Ranking minibinder variants against a carboxypeptidase regulatory-like domain

The target is a carboxypeptidase regulatory-like domain-containing protein from an unclassified Flavobacterium.

Target sequence: MFRILLFFLISALSFSQTHTITGVISDAINKPLESANIIAKPLQEKANLKFAIEDNKGRYRLELDKGVKYEITVSYIRFVEEILFLEPNSTFATYDFKLKPTG

Starting minibinder sequence: SIKTMLLNSIQLLRAVTPIPVDDPGKKREWMRKLDEYERAVEEHPDKLEELADQIGDLIAEMARHYEPFYAVRAAFERRKRRALAQ

Co-folded model of the target and the binder:
């Protein structure tokens, strides 16, 4: 009885409808770009836009809905924008972005 | 730097600010204010902390029309605190 209940609780957590991506946004010499923007625009009408909040070490954490295709845009003033198209299909992934300054 | 943080934050707000259901004309008004703030940030480096406070107040106004923007306000205030601590 108790093991069956614990199994259902674990299974309920496994049915979470989100994927987390994390990573660092840096320049060409691996200096973190603090205050960089990470925006996930859904390619579906009924899904919500997501954006990331970086921590004090320049890392970002972004929670995305499973089964939603996103255009992820990483931007920083005076740097070339990076774009990643993503449909989350795992629970956790790491994506680091290295931005190049604009000429 | 505070200048870079403000310019990045303005860029974010342009990209993510919705047309509010309860007052659709507000988005145009907000975009005009963001244009004015961007110019002020570039032209008045001696007023960056004051401009940061004013931009924070604009985000609070946006949040009253679109509740998810309270999270945007919190993120902006953390960016501001981090930039001022440097």
């Amino acid at each position: 009885m108790f093991r069956i209940l614990l199994f259902f609780l674990i299974s309920a957590l496994s049915f979470s409808q989100t994927h987390t991506i994390t990573g660092v946004i840096s320049d060409a010499i691996n200096k973190p770009l603090e205050s960089a923007n990470i925006i996930a625009k859904p390619l579906q009408e009924k899904a919500n836009l997501k954006f990331a909040i970086e921590d004090n070490k320049g890392r970002y954490r972004l929670e995305l809905d499973k089964g939603v295709k996103y255009e992820i845009t990483v931007s920083y003033i005076r740097f070339v924008e990076e774009i990643l198209f993503l449909e989350p299909n795992s629970t956790f992934a790491t994506y680091d972005f290295k931005l190049k300054p604009t000429g | 730097s505070i200048k870079t943080m403000l310019l990045n934050s303005i860029q974010l707000l342009r990209a993510v600010t919705p047309i509010p259901v309860d007052d659709p004309g507000k988005k145009r008004e907000w975009m005009r204010k963001l244009d004015e703030y961007e110019r002020a940030v570039e032209e008045h480096p001696d007023k960056l902390e004051e401009l940061a406070d004013q931009i924070g107040d604009l985000i609070a106004e946006m949040a009253r029309h679109y509740e998810p923007f309270y999270a945007v306000r919190a993120a902006f205030e953390r960016r501001k605190r981090r930039a001022l601590a440097q």

Every structure and binding outcome described here is predicted by computation rather than measured.

Step 1. Q: Binder R79, on helix 4, lies against target S35 and hydrogen-bonds to N37 and the backbone of S35 and A36. Does the R79Y variant hold onto the target as well as the starting design, our first reference? A: No, it is predicted to hold on less well. Y79 still rests on S35, but the hydrogen bonds are gone, probably because a rigid ring cannot reproduce arginine's reach and spread of donor groups. R79 stays.

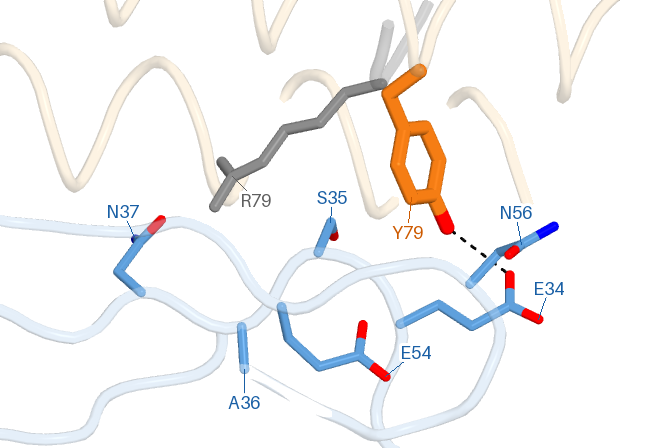
R79Y, with the old side chain in gray, the new one in orange, and target residues including S35, A36 and N37 in blue. Dashes in these pictures mark polar contacts in a single prediction; the discussion ignores those that don't recur across predictions.

Step 2. Q: Binder A15, on helix 1, only grazes target I39. True or false: A15I weakens binding? A: False, predicted binding becomes stronger. I15 packs against I39, suggesting that the larger side chain fills a hydrophobic gap. Elsewhere, binder N8 gains contact with target S35, and binder Q11 loses its hydrogen bond to target S75. The A15I variant becomes the reference.

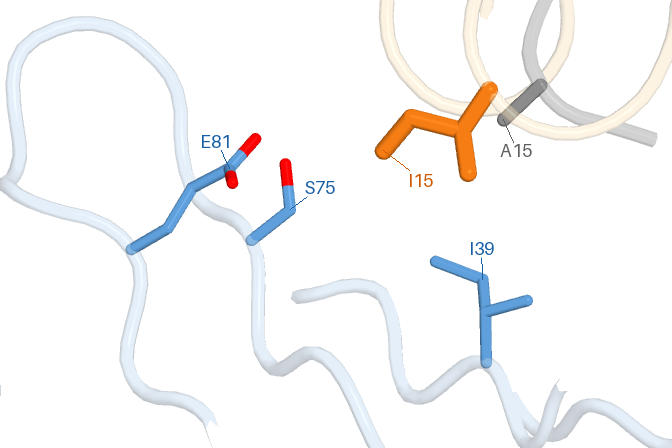
A15I, shown with target I39, S75 and E81.

Step 3. Q: Binder N8, on helix 1, hydrogen-bonds to the backbone of target S35 and I77 and nestles against both and Y76, while its own backbone bonds to target N37. Binder V72, on helix 4, touches target F51. Does N8Y/V72F improve complementarity? A: No, modelled binding worsens greatly. The binder shifts, with Y8 bonding to target N37 and the S75 backbone and F72 remaining on F51. Binder L7 and L12 lose touch with target I77 and I39, respectively. Added bulk probably displaces the binder, but this pair cannot show which ring is responsible. Neither is kept.

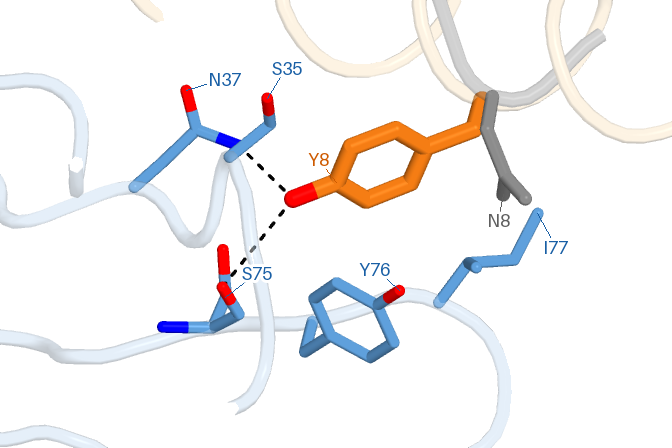
N8Y near target S35, N37, S75, Y76 and I77, with the old binder overlaid on the new pose.

Step 4. Q: Binder M5, on helix 1, brushes target S35. Binder R79 bonds to target S35, A36 and N37 and, in this reference, also touches I53. Is M5L/R79S harmful or helpful? A: Very harmful, according to the prediction. L5 settles against S35 and I53, but S79 barely reaches I53 and makes none of arginine's hydrogen bonds. Their loss is a plausible cause, in line with step 1, although the mutations are not separated here. The reference stands.

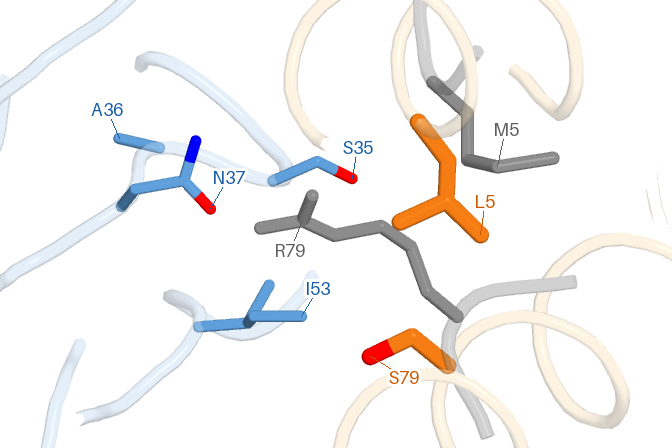
M5L/R79S, shown with target S35, A36, N37 and I53.

Step 5. Q: Binder T4, on helix 1, leans on target Y76. How should the T4V variant rank in binding? A: About level with the reference in the prediction. Valine is similar in shape and keeps the Y76 contact, so the threonine hydroxyl seems to add little. T4 is retained.

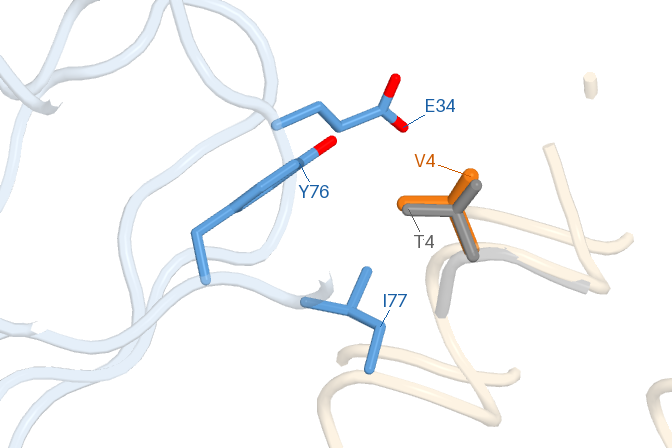
T4V beside target E34, Y76 and I77.

Step 6. Q: Binder N8 bonds to the target backbone at S35 and I77, and binder R79 does so at S35 and A36. In short, what is the expected effect of N8L/R79S? A: It is expected to diminish binding sharply. L8 preserves the packing and its own backbone bond to target N37, but its side chain cannot hydrogen-bond, and S79 merely skims target I53. The salt bridge from binder E42 to target R78 also disappears. Packing apparently cannot replace the polar contacts, though each mutation's share is unknown. Both are dropped.

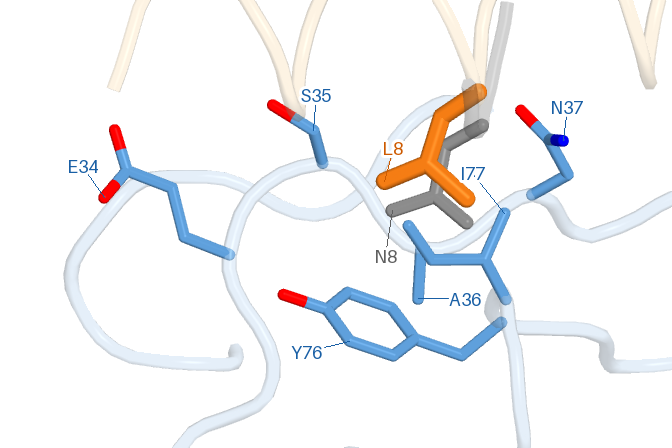
N8L among target S35, N37, Y76 and I77.

Step 7. Q: On helix 1, binder L7 rests on target I77, and binder L12 on target N37 and I39. Does the L7I/L12V variant hold on as well as before? A: No, its predicted hold is far weaker. Both new residues keep the same partners, so their contacts do not explain the drop. Elsewhere, binder E42 loses its salt bridge and binder N8 its packing against target S35, while binder R82 gains a salt bridge to target E54. Side chains that branch near the backbone may suit this helix less well. The leucines stay.

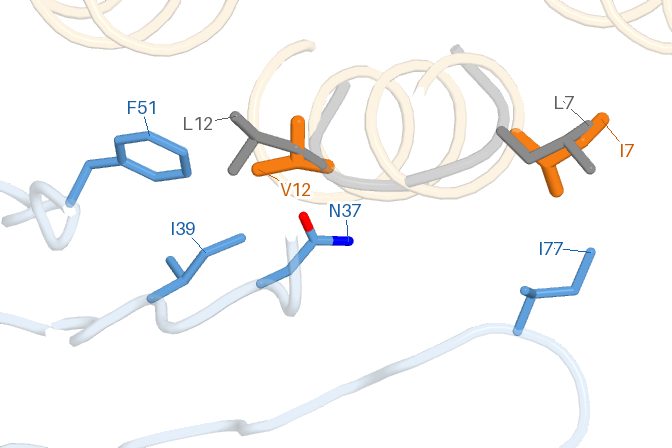
L7I/L12V, shown with target N37, I39, F51 and I77.

Step 8. Q: On helix 4, binder P68 has no lasting target contact, and binder A75 touches target F51 and I53. True or false: P68A/A75I makes a weaker binder? A: False, it is predicted to make a stronger one. A68 lightly touches target L49 and F51, and I75 packs against F51 alone, so the contacts offer no clear explanation. Removing proline may steady the helix, or isoleucine may cover the aromatic ring better. Both mutations join A15I in the reference.

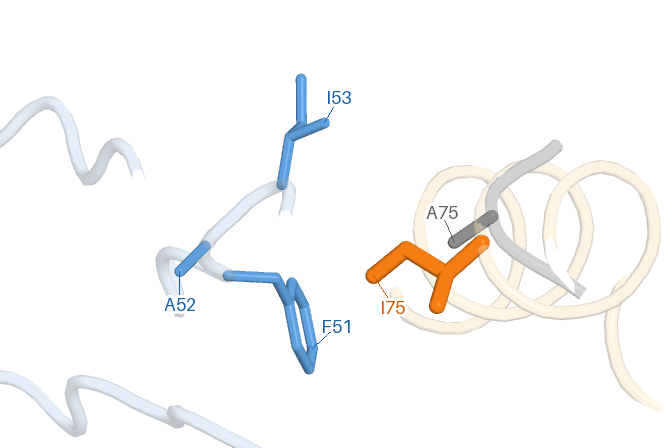
A75I beside target F51, A52 and I53.

Step 9. Q: Binder E42, on helix 2, forms a salt bridge with target R78. Does E42R improve complementarity? A: No, computed binding is essentially unchanged. The bridge is lost, and R42 only brushes target I77. Tolerance of a reversed charge suggests that the bridge contributes little, perhaps because water competes for it. E42 remains.

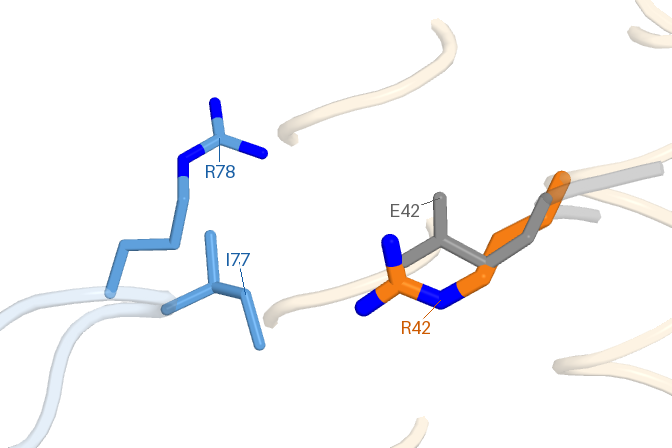
E42R, shown with target I77 and R78.

Step 10. Q: Binder Q11, on helix 1, makes glancing contact with target N37, S75, Y76 and I77. Is Q11L harmful or helpful? A: Neither, going by the prediction. L11 sits against S75 and Y76, while binder R82 loses its hydrogen bond to the backbone of target E54. The new packing may be too modest to matter, or may be offset by that loss. The mutation is not carried forward.

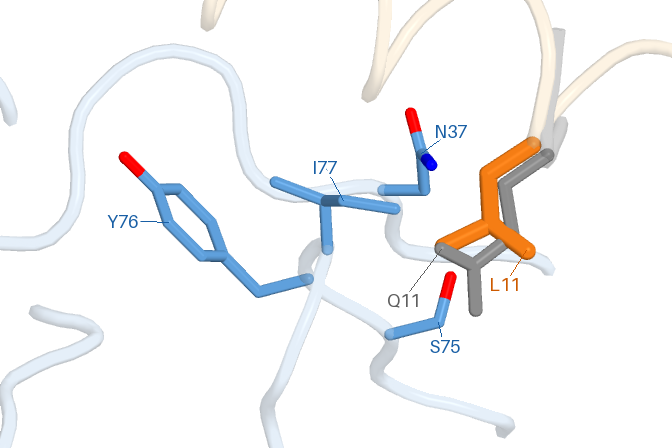
Q11L among target N37, S75, Y76 and I77.

Step 11. Q: Binder R82, on helix 4, hydrogen-bonds to the backbone of target E54 and lies along D55 and N56. Where should the R82Y variant rank? A: Roughly level with the reference in predicted binding. Y82 gives up the hydrogen bond and packs against target E34 and N56. This part of the interface seems able to trade one set of contacts for another. The reference keeps R82.

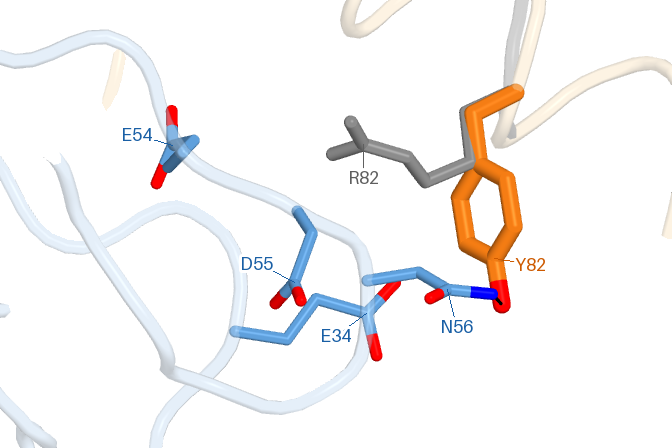
R82Y near target E34, E54, D55 and N56.

Step 12. Q: Besides bonding to target S35, A36 and N37, binder R79 now forms a salt bridge with target E54. Briefly, what should R79Q do to binding? A: It is expected to diminish binding greatly. Q79 scarcely touches S35, and the hydrogen bonds and salt bridge vanish. Glutamine is polar but shorter and uncharged. Together with the tyrosine and serine variants, this suggests that the site depends on arginine's combination of length, donors and charge. R79 stays.

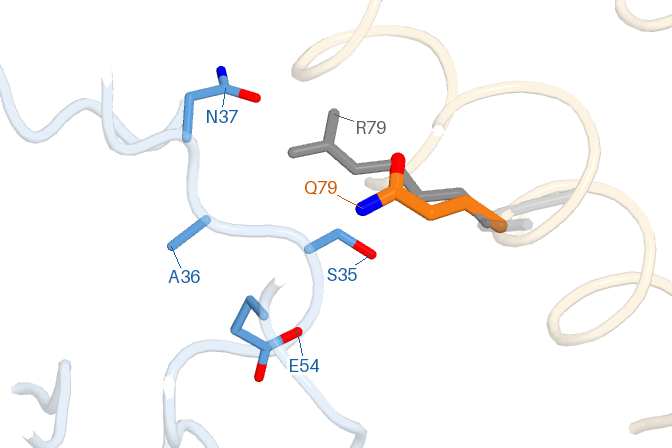
R79Q, shown with target S35, A36, N37 and E54.

Step 13. Q: With P68A/A75I in place, binder L12 touches target F51 as well as N37 and I39, and binder L7 still meets target I77. Does L7I/L12V preserve the hold in this setting? A: No, the variant is again predicted to hold on far less well. I7 keeps I77, while V12 keeps N37 and I39 but misses F51. Binder N8 stops packing against I77, and binder E42 loses its salt bridge. Since the drop in step 7 involves no lost F51 contact, altered shape or helix stability is a likelier common cause. Neither mutation is adopted.

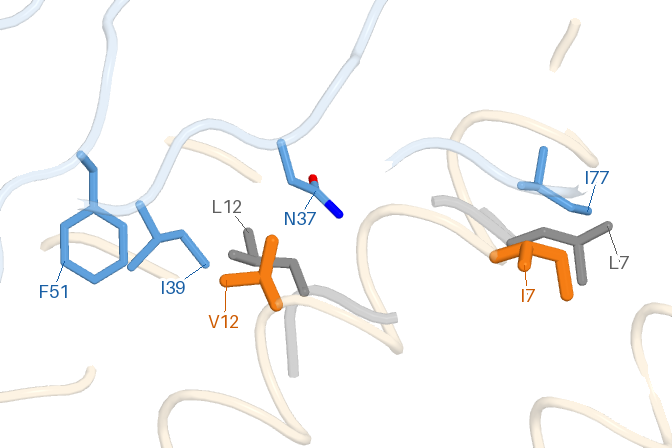
L7I/L12V beside target N37, I39, F51 and I77.

Step 14. Q: Binder N8 tucks against target Y76 and I77 and bonds to the backbone of S35 and I77. True or false: N8Y alone weakens binding? A: True, it ranks far lower in the prediction. No reliable bound arrangement emerges, so Y8's contacts cannot be described. With steps 3 and 6, this suggests that the site needs a small side chain able to bond to the target backbone. N8 is retained.

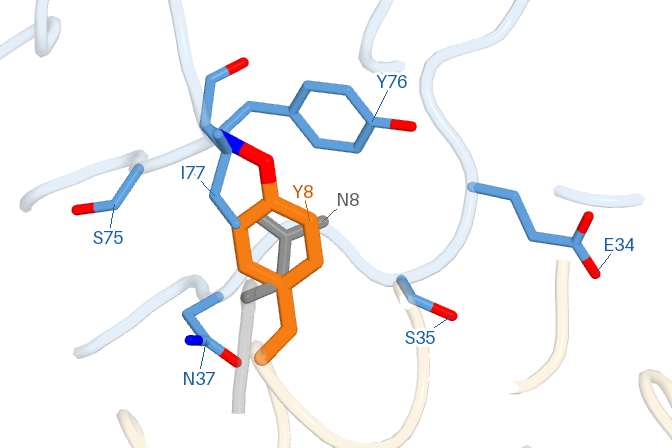
N8Y, shown with target S35, N37, Y76 and I77.

Step 15. Q: Binder M5 has only a faint contact with target S35. Does M5S improve the fit at the interface? A: No, modelled binding stays about the same. S5 touches S35 just as lightly, so methionine's long side chain probably does little for this interface. The reference is unchanged.

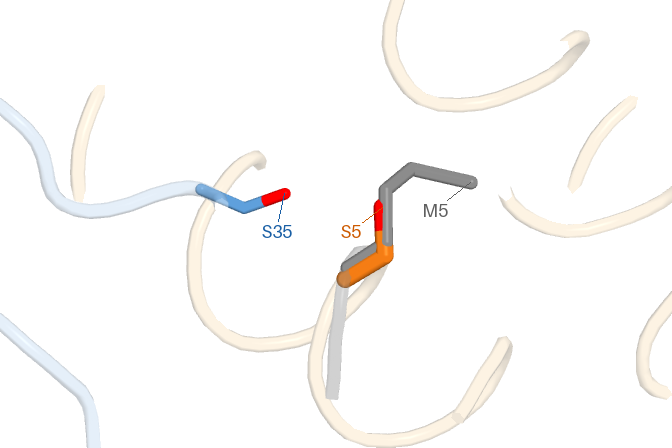
M5S beside target S35.

Step 16. Q: The binder's own R78, on helix 4, lies against target I53. Is R78V harmful or helpful? A: Apparently neither, as predicted binding barely shifts. V78 makes no consistent target contact, which suggests that this packing on I53 is dispensable. Binder R78 stays.

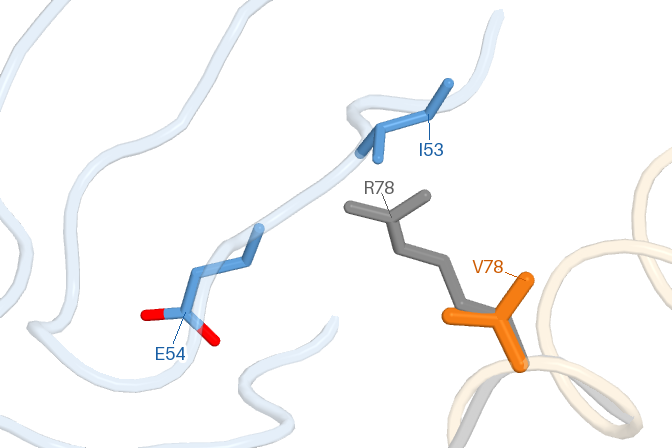
Binder mutation R78V near target I53 and E54.

Step 17. Q: Binder E42 pairs with the positive charge of target R78. How should the E42K variant rank? A: About level with the reference in computed binding. K42 finds no steady partner on the target. As with E42R, losing the salt bridge seems to cost little. The mutation is not kept.

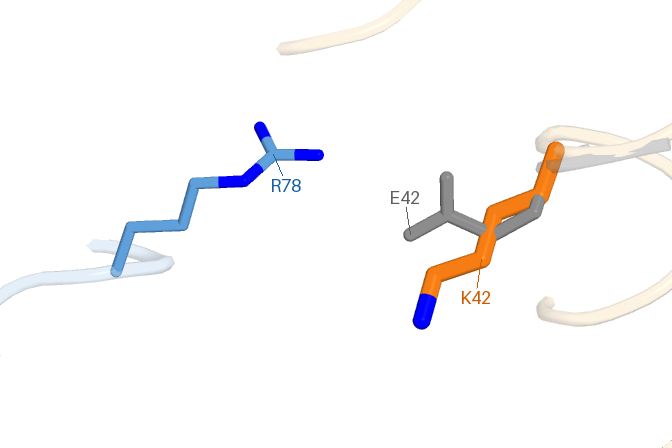
E42K, shown with target R78.

The best design overall is the reference from step 8, carrying A15I/P68A/A75I. It ranks far above the starting design in predicted binding, and its interface is modelled with confidence.

Final sequence: SIKTMLLNSIQLLRIVTPIPVDDPGKKREWMRKLDEYERAVEEHPDKLEELADQIGDLIAEMARHYEAFYAVRAIFERRKRRALAQ

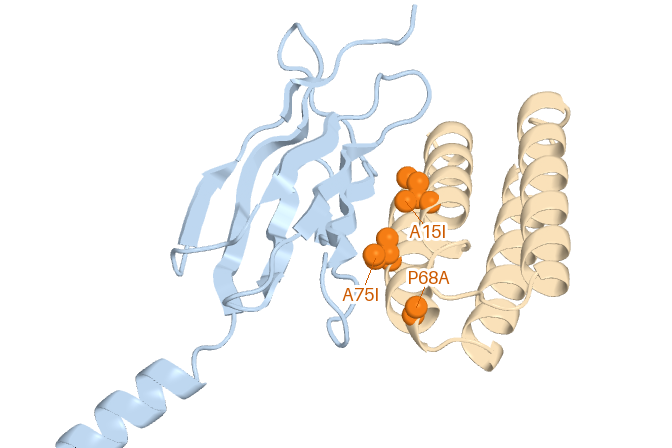
The final complex, with the target in pale blue, the binder in pale orange, and the side chains changed by A15I/P68A/A75I as orange spheres.

For this target, the predictions favor precise polar contacts beside a hydrophobic patch. Binder position 8 suits a compact asparagine that bonds to the backbone of target S35 and I77. Position 79 suits an arginine that reaches target N37, E54 and the backbone of S35 and A36. Every variant replacing either residue ranks lower.

Around target I39, F51 and I77, the predictions favor aliphatic binder side chains: isoleucine at 15, the leucines at 7 and 12 kept as a pair, and isoleucine at 75 together with alanine at 68. Binder positions 4, 5, 11, 42, 78 and 82 tolerate the single mutations tried, with no clear predicted gain. The changes to avoid are a bulky ring at 8, loss of the arginine at 79, and the combined mutation L7I/L12V.